# Mutating an antibody against Apoptosis inhibitor 5

The target was Apoptosis inhibitor 5, or a portion of it, and the binder was an antibody Fv.

Target sequence: MPTVEELYRNYGILADATEQVGQHKDAYQVILDGVKGGTKEKRLAAQFIPKFFKHFPELADSAINAQLDLCEDEDVSVSL

Starting Fv: VH: QVQLQQSGAELVKPGASVKLSCKASGYSITNQYLYWVKQRPGQGLEWIGEIYAGYETTNFNEKFKSKATLTVDKSSSTAYMQLSSLTSEDSAVYYCTRGPLMAYWGQGTLVTVSA VL: DIQMTQSPASLSVSVGETVTITCRASENIDDELAWYQQKQGKSPQLLVYAADLLGDGVPSRFSGSGSGTQYSLKINSLQSEDFGSYYCQHLGWTSSTFGGGTKLEIK

This is the structural model for those sequences.
Amino acid sequence: MPTVEELYRNYGILADATEQVGQHKDAYQVILDGVKGGTKEKRLAAQFIPKFFKHFPELADSAINAQLDLCEDEDVSVSL
Amino acid sequence: QVQLQQSGAELVKPGASVKLSCKASGYSITNQYLYWVKQRPGQGLEWIGEIYAGYETTNFNEKFKSKATLTVDKSSSTAYMQLSSLTSEDSAVYYCTRGPLMAYWGQGTLVTVSA
Amino acid sequence: DIQMTQSPASLSVSVGETVTITCRASENIDDELAWYQQKQGKSPQLLVYAADLLGDGVPSRFSGSGSGTQYSLKINSLQSEDFGSYYCQHLGWTSSTFGGGTKLEIK
Repeated sequence: MPTVEELYRNYGILADATEQVGQHKDAYQVILDGVKGGTKEKRLAAQFIPKFFKHFPELADSAINAQLDLCEDEDVSVSL
Repeated sequence: QVQLQQSGAELVKPGASVKLSCKASGYSITNQYLYWVKQRPGQGLEWIGEIYAGYETTNFNEKFKSKATLTVDKSSSTAYMQLSSLTSEDSAVYYCTRGPLMAYWGQGTLVTVSA
Repeated sequence: DIQMTQSPASLSVSVGETVTITCRASENIDDELAWYQQKQGKSPQLLVYAADLLGDGVPSRFSGSGSGTQYSLKINSLQSEDFGSYYCQHLGWTSSTFGGGTKLEIK
């Protein structure tokens, strides 16, 4: 499971990729896996997942399921 | 190496507007958060607001919502902040910095509002 | 808006001492807390993010701690280059607030 540090690092990979964001599927997968972490990782994943969603059509179902899991998560929902 | 180069010092009259720039080099800002921070002489830091360049969405400190306008030009990798209806309270150094971690800061732009 | 109360406002200390600066948030901020150093005439530099993670290149004598509403920055064995101002910051999803700052001066 990714740490907060790993989530920020992989976000940076995507943010710096410019026209080639979609080639960094491994980085987006790390962000998706943040939904399996603790409260801090889930909050970061909830913020980061939608920022790059349109660049990863082959991961769209996984991203939608991850966001639905976060919407139902007591740790994230209660904190909002 | 990432660098943020800010525009030069501004001397302006009360009531005028000024547009400050923040140019990124060494990377594109297309999918970056850009933040703006105010610091009056001898005082602390104030967060003005942010723009996510990918969708050009903004969030502001309530204090600055009517004062500041944030924009980006992705093709030149440049973020802008316009300050309107300037008063002496707007005299400060203004920093840009990039997110989501504010690890890279511009050198600051001094704005002086004087009659 | 979240309020950040930082203390002390200033501190006079000698090289080699250990310093602790505190920051209190008006509500739980879930470790969304950063620390910055600003030397006179310079831009701020990130020291700590996520309450306890060191920024790149930051010396290990700096450490962050805390949770909920109470956070601290500790500087072990203070060096001469550590004098300056320190700021805590809540950096949330849509908003941010800096603490009032702590000026660290040589005794």

The site was mostly helical, with aromatic target residues (Y8, Y11, F48, F52), basic ones (K40, R43, K51, K54) and acidic ones (E5, D16, D75). Numbering is sequential along each chain, not by an antibody scheme. Every structure and effect here was computed from a modelled interface, not measured. Each design was built on the current lead, initially the starting Fv, and compared with it.

## Heavy-chain P to Y at position 100, light-chain L to Y at position 53

Heavy-chain P100 (CDR-H3) rested against target Y8, Y11 and F48, and light-chain L53 (CDR-L2) against V4 and E5. Changing both to tyrosine was expected to reduce affinity sharply. No reliable pose emerged, so the cause was unclear, though either ring may have been too bulky.

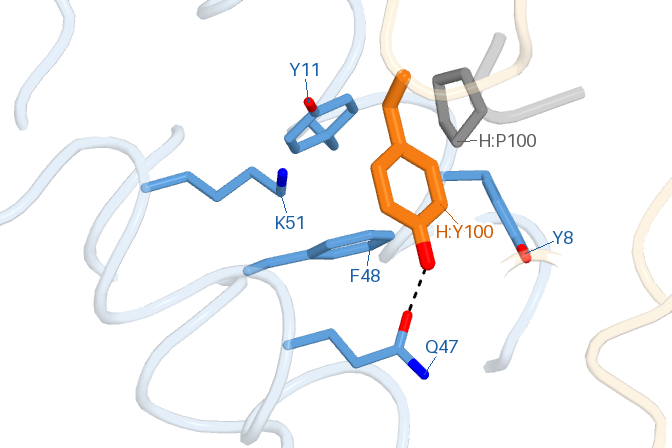
Heavy-chain P to Y at position 100 near target Y8, Y11 and F48, with the old side chain gray, the new one orange and target residues blue. These views use one predicted model apiece and draw its polar contacts as dashes; only those that persist from model to model count as bonds in the text.

## Heavy-chain L to V at position 101, light-chain A to L at position 50

Heavy-chain L101 (CDR-H3) touched target Y8, while light-chain A50 (CDR-L2) grazed V4. The pair was a predicted loss. V101 kept Y8, and L50 reached target K40 and L44, but the pose shifted and heavy-chain Y52 left K51. That rearrangement may have cost more than it gained.

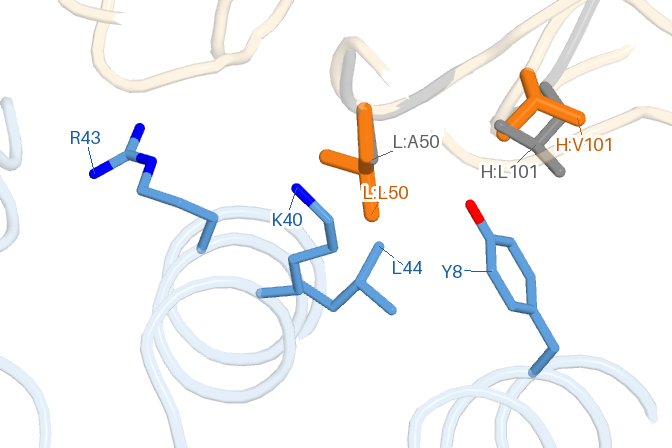
Light-chain A to L at position 50 and heavy-chain L to V at position 101 near target Y8, K40 and L44, with the old binder overlaid on the new pose.

## Heavy-chain Y to F at position 52

Y52 (CDR-H2) lay against target K51 and hydrogen-bonded to its backbone. Removing the hydroxyl was expected to enhance affinity, and this design became the current lead. F52 still contacted K51, suggesting that the ring mattered and the hydrogen bond did not repay the cost of burying a polar group.

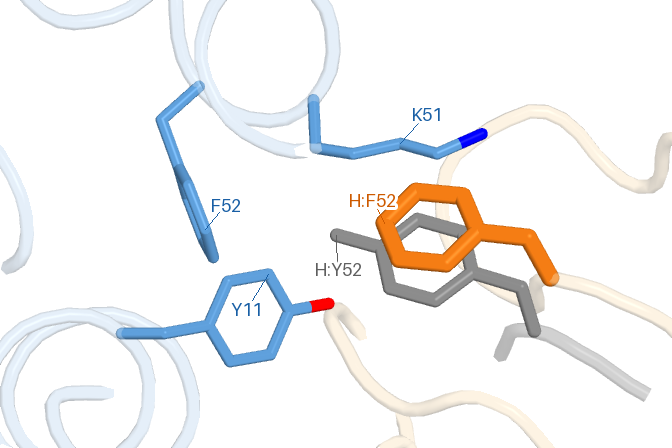
Heavy-chain Y to F at position 52 beside target Y11, K51 and F52.

## Light-chain E to Q at position 32, L to I at position 53

E32 (CDR-L1) formed a salt bridge with target R43, and L53 touched E5. This design scored below the current lead. I53 contacted both V4 and E5, but neutral Q32 found no lasting partner. The missing salt bridge was a plausible cause, though it was not tested alone.

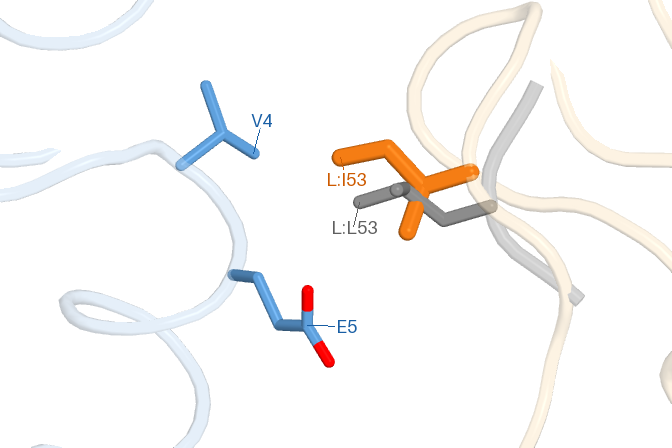
Light-chain L to I at position 53 beside target V4 and E5.

## Heavy-chain S to G at position 28, L to P at position 101

S28 (CDR-H1) leaned on target T18, and L101 on Y8. Together the mutations were expected to help, and both were carried forward. G28 only brushed T18, P101 kept Y8, and heavy-chain N31 gained a hydrogen bond to the T18 backbone. Proline may have stiffened CDR-H3, but neither mutation could be credited separately.

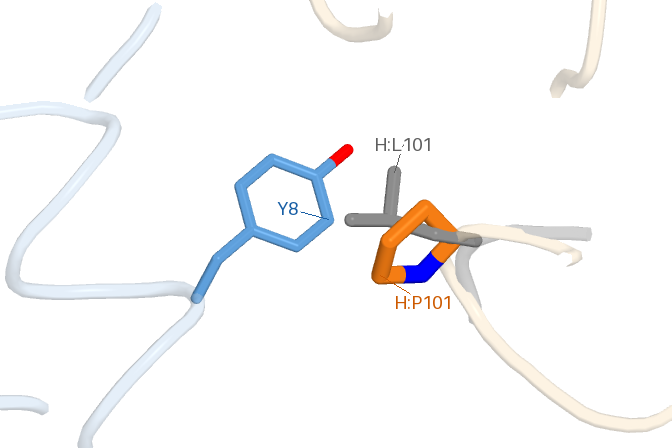
Heavy-chain L to P at position 101 beside target Y8.

## Heavy-chain Y to D at position 33

Y33 (CDR-H1) touched target K51 and hydrogen-bonded to it. Aspartate brought a predicted gain and joined the current lead. D33 formed a salt bridge with K51 and a hydrogen bond with target Y11. A short acid probably suited this spot because it could satisfy both the lysine's charge and the tyrosine's hydroxyl.

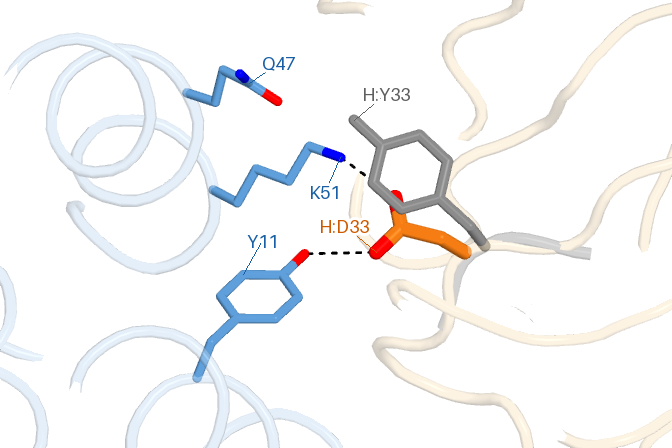
Heavy-chain Y to D at position 33 near target Y11, Q47 and K51.

## Heavy-chain G to Q at position 28

G28 made only glancing contact with target T18. Glutamine left predicted affinity about the same and was not kept. Q28 hydrogen-bonded to the backbone of T18 and E19, but heavy-chain Q32, D33 and Y55 lost hydrogen bonds, so gains and losses may have cancelled.

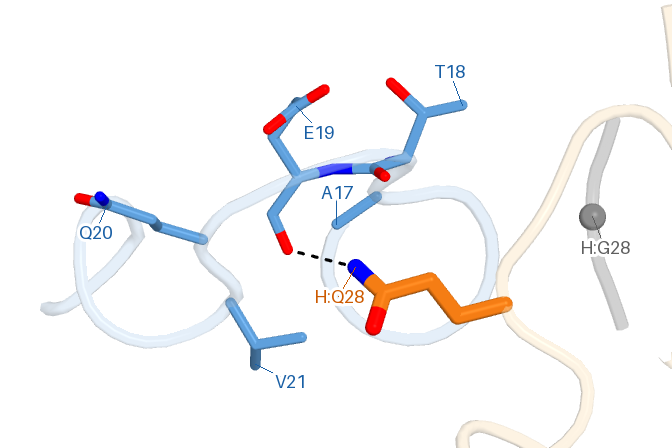
Heavy-chain G to Q at position 28 near target T18 and E19.

## Light-chain D to E at position 31

D31 (CDR-L1) formed a salt bridge with target K40. The longer acid scored level with the current lead, which kept D31. E31 made the same bridge, presumably because a flexible lysine could accommodate either length.

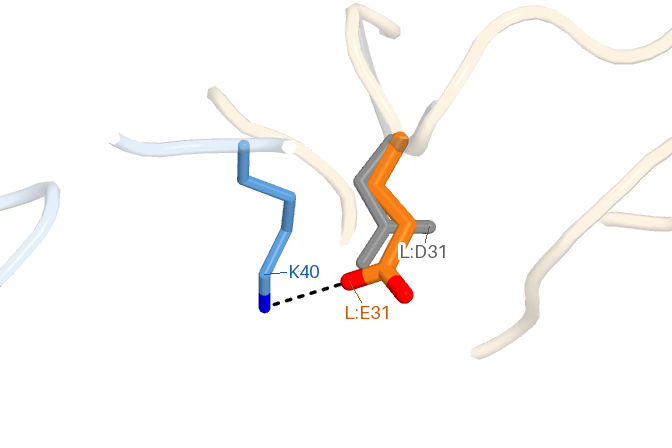
Light-chain D to E at position 31 beside target K40.

## Heavy-chain F to K at position 52

The F52 ring sat against target K51. Lysine was expected to hurt badly. K52 made no stable contact, and heavy-chain D33 lost its hydrogen bond to target Y11. The mutation probably both removed useful packing and set like charges side by side.

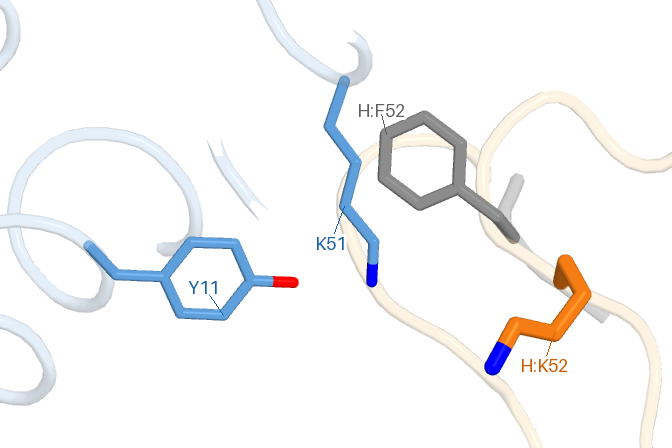
Heavy-chain F to K at position 52 near target Y11 and K51.

## Light-chain W to F at position 93

W93 (CDR-L3) covered target A46, Q47 and L80. The smaller ring was expected to make little difference and was not adopted. F93 touched only Q47, suggesting that the other contacts contributed little.

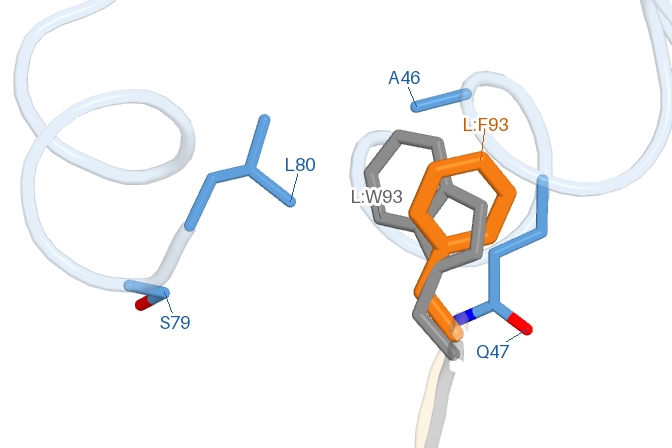
Light-chain W to F at position 93 near target A46, Q47 and L80.

## Light-chain W to S at position 93

Serine next replaced the same tryptophan on target A46, Q47 and L80. Predicted affinity hardly moved, and the current lead stood. S93 still reached Q47, so this position apparently needed no ring at all.

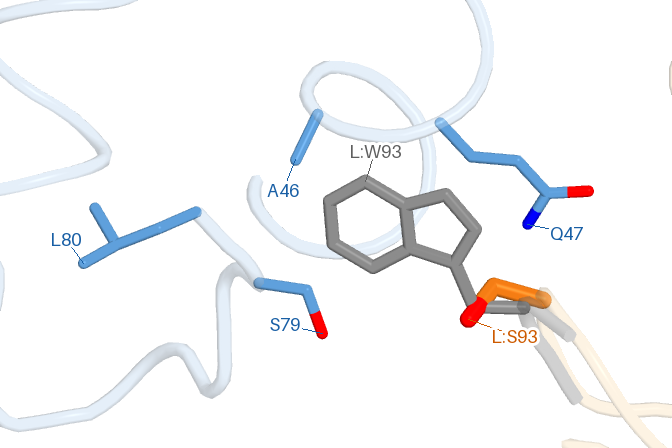
Light-chain W to S at position 93 near target A46, Q47 and L80.

## Light-chain Y to G at position 49

Y49, a framework residue, lay against target Y8. The glycine design scored far below the current lead. G49 had no consistent contact, likely leaving part of Y8 uncovered. Glycine may also have loosened the framework beside CDR-L2.

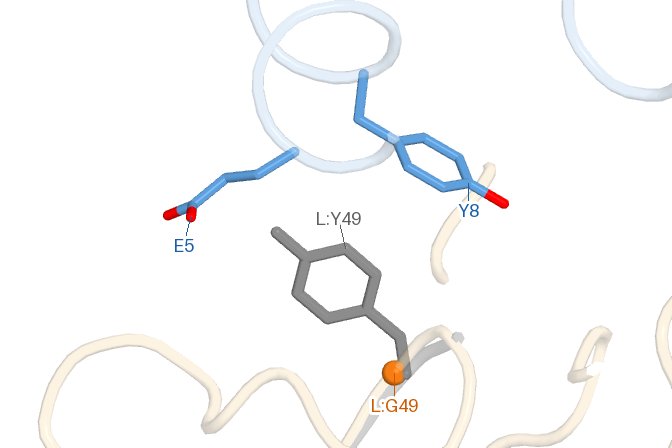
Light-chain Y to G at position 49 near target E5 and Y8.

## Heavy-chain G to E at position 54, light-chain Y to V at position 49

Heavy-chain G54 (CDR-H2) skimmed target K54, and light-chain Y49 met Y8. The combination was expected to reduce affinity. E54 gained a salt bridge with K54 and V49 still touched Y8, while hydrogen bonds elsewhere rearranged. Valine may have covered Y8 less well, or the loop may have needed glycine's flexibility.

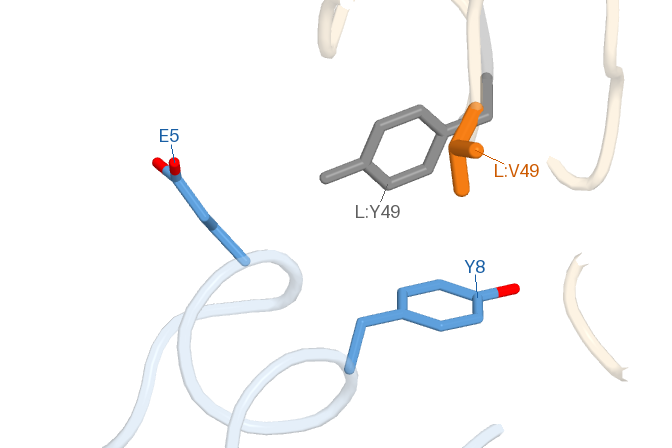
Light-chain Y to V at position 49 near target E5 and Y8.

## Light-chain D to W at position 30, W to N at position 93

D30 (CDR-L1) formed a salt bridge with target R43, and W93 contacted A46, Q47 and L80. This design scored above the current lead and replaced it. W30 spread across T39, R43 and D75, while N93 kept Q47 and hydrogen-bonded to the S79 backbone. Either the broader packing or the new bond could have been responsible.

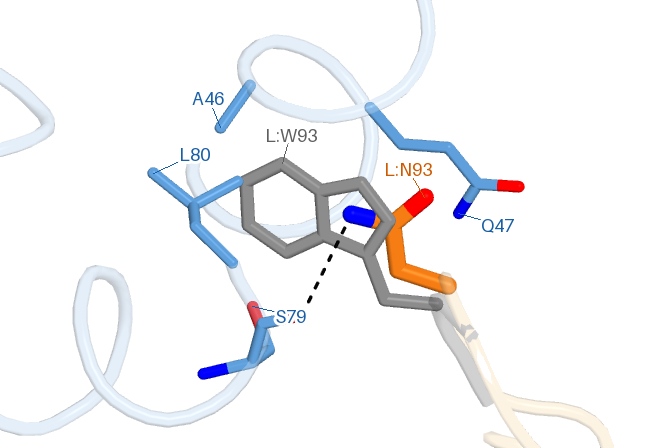
Light-chain W to N at position 93 near target Q47, S79 and L80.

## Heavy-chain N to F at position 31, light-chain W to D at position 30

Heavy-chain N31 (CDR-H1) touched target F52, and light-chain W30 spanned T39, R43 and D75. The result was a large predicted loss. F31 reached target A15, A17, T18, V21, F52 and H55, and D30 regained its salt bridge, but light-chain N93 lost its bond to S79. The extra contacts may have reflected crowding more than fit.

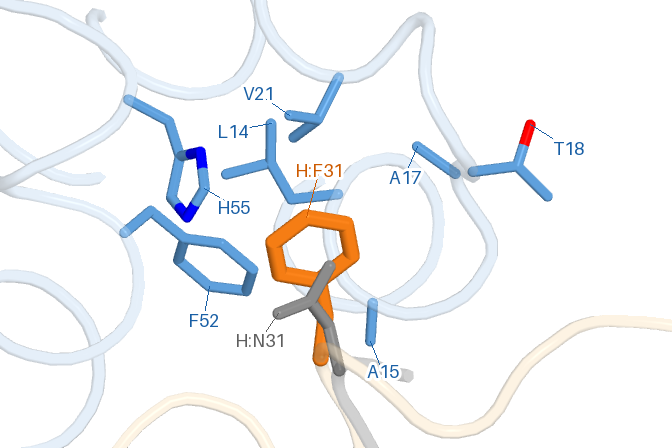
Heavy-chain N to F at position 31 among target A15, T18, V21, F52 and H55.

## Light-chain W to D at position 30

Here only W30, lying across target T39, R43 and D75, was changed. The reversal was expected to hurt. D30 bridged to R43 but gave up T39 and D75, suggesting that a broad ring suited this patch better than an acid. The loss was smaller than in the previous design, implicating heavy-chain F31 there too.

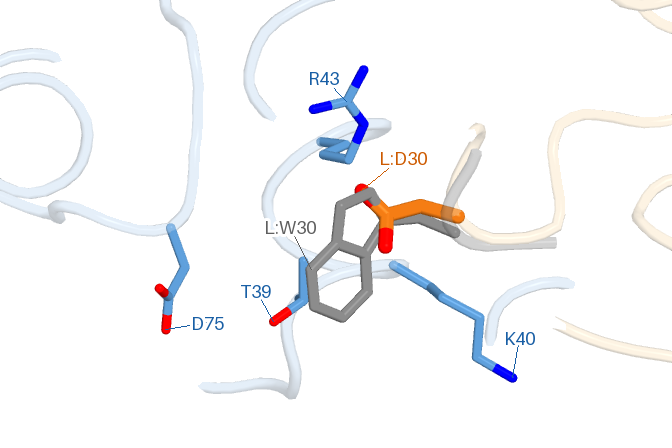
Light-chain W to D at position 30 near target T39, R43 and D75.

## Heavy-chain Y to S at position 27, Y to L at position 55

Y27 (CDR-H1) touched target D16, while Y55 (CDR-H2) lay on K51 and hydrogen-bonded to the P50 and K51 backbone. No clear change in affinity was predicted, and neither mutation was kept. S27 scarcely reached D16 and T18, and L55 met K51 and K54. New contacts from heavy-chain D33, F52 and G54 may have compensated.

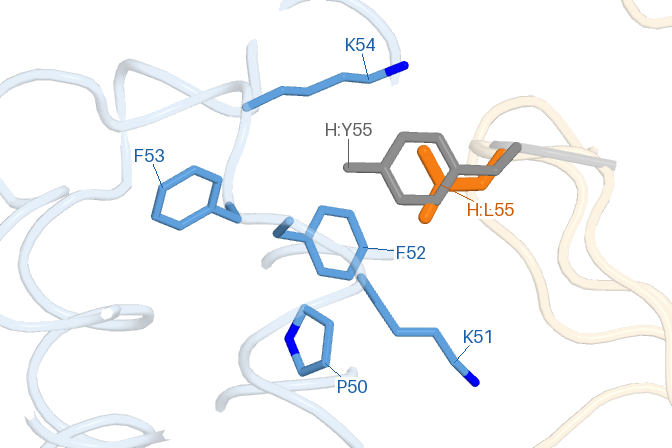
Heavy-chain Y to L at position 55 near target P50, K51 and K54.

## Light-chain W to D at position 30, N to Y at position 93

W30 covered target T39, R43 and D75, and N93 engaged Q47 and the S79 backbone. The pair scored below the current lead. D30 bridged to R43, and Y93 touched only Q47. Losing W30 could have sufficed to explain this, with no sign of rescue from the ring at 93.

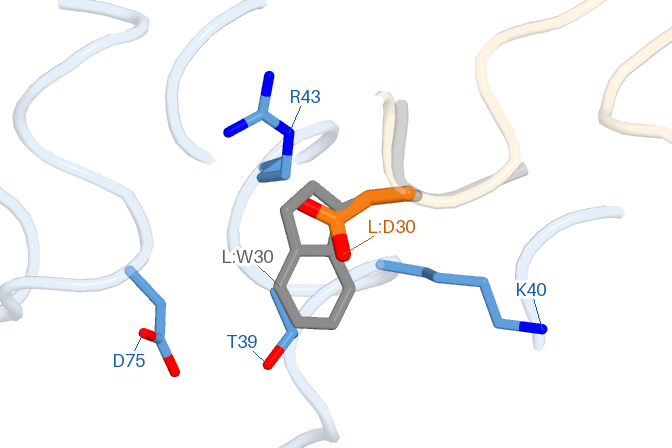
Light-chain W to D at position 30 near target T39, K40, R43 and D75.

## What this target wants from a binder

The best design carried heavy-chain G28, D33, F52 and P101 with light-chain W30 and N93. It had a confident modelled interface and scored far above the starting Fv.

Final Fv: VH: QVQLQQSGAELVKPGASVKLSCKASGYGITNQDLYWVKQRPGQGLEWIGEIFAGYETTNFNEKFKSKATLTVDKSSSTAYMQLSSLTSEDSAVYYCTRGPPMAYWGQGTLVTVSA VL: DIQMTQSPASLSVSVGETVTITCRASENIWDELAWYQQKQGKSPQLLVYAADLLGDGVPSRFSGSGSGTQYSLKINSLQSEDFGSYYCQHLGNTSSTFGGGTKLEIK

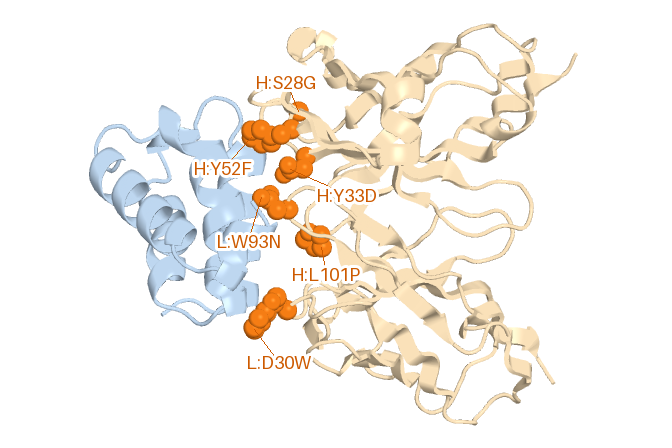
The final complex, with the target pale blue, the binder pale orange and side chains that differ from the start as orange spheres.

Around target K51, the predictions favored a short acid at heavy-chain 33 and a nonpolar ring at heavy-chain 52. On target Y8, they favored light-chain Y49, accompanied by heavy-chain P100 and P101, although the prolines were never tested alone. At target R43, they favored tryptophan at light-chain 30, probably with E32 alongside. Either acid served at light-chain 31 opposite K40, and the salt bridge from heavy-chain R98 to target D16 went untested. Heavy-chain 28 and light-chain 93 tolerated varied side chains.

The predictions argued against a positive charge at heavy-chain 52, glycine at light-chain 49, a bulky ring at heavy-chain 31, and tyrosines together at heavy-chain 100 and light-chain 53. Extra contacts or salt bridges did not by themselves ensure a predicted gain.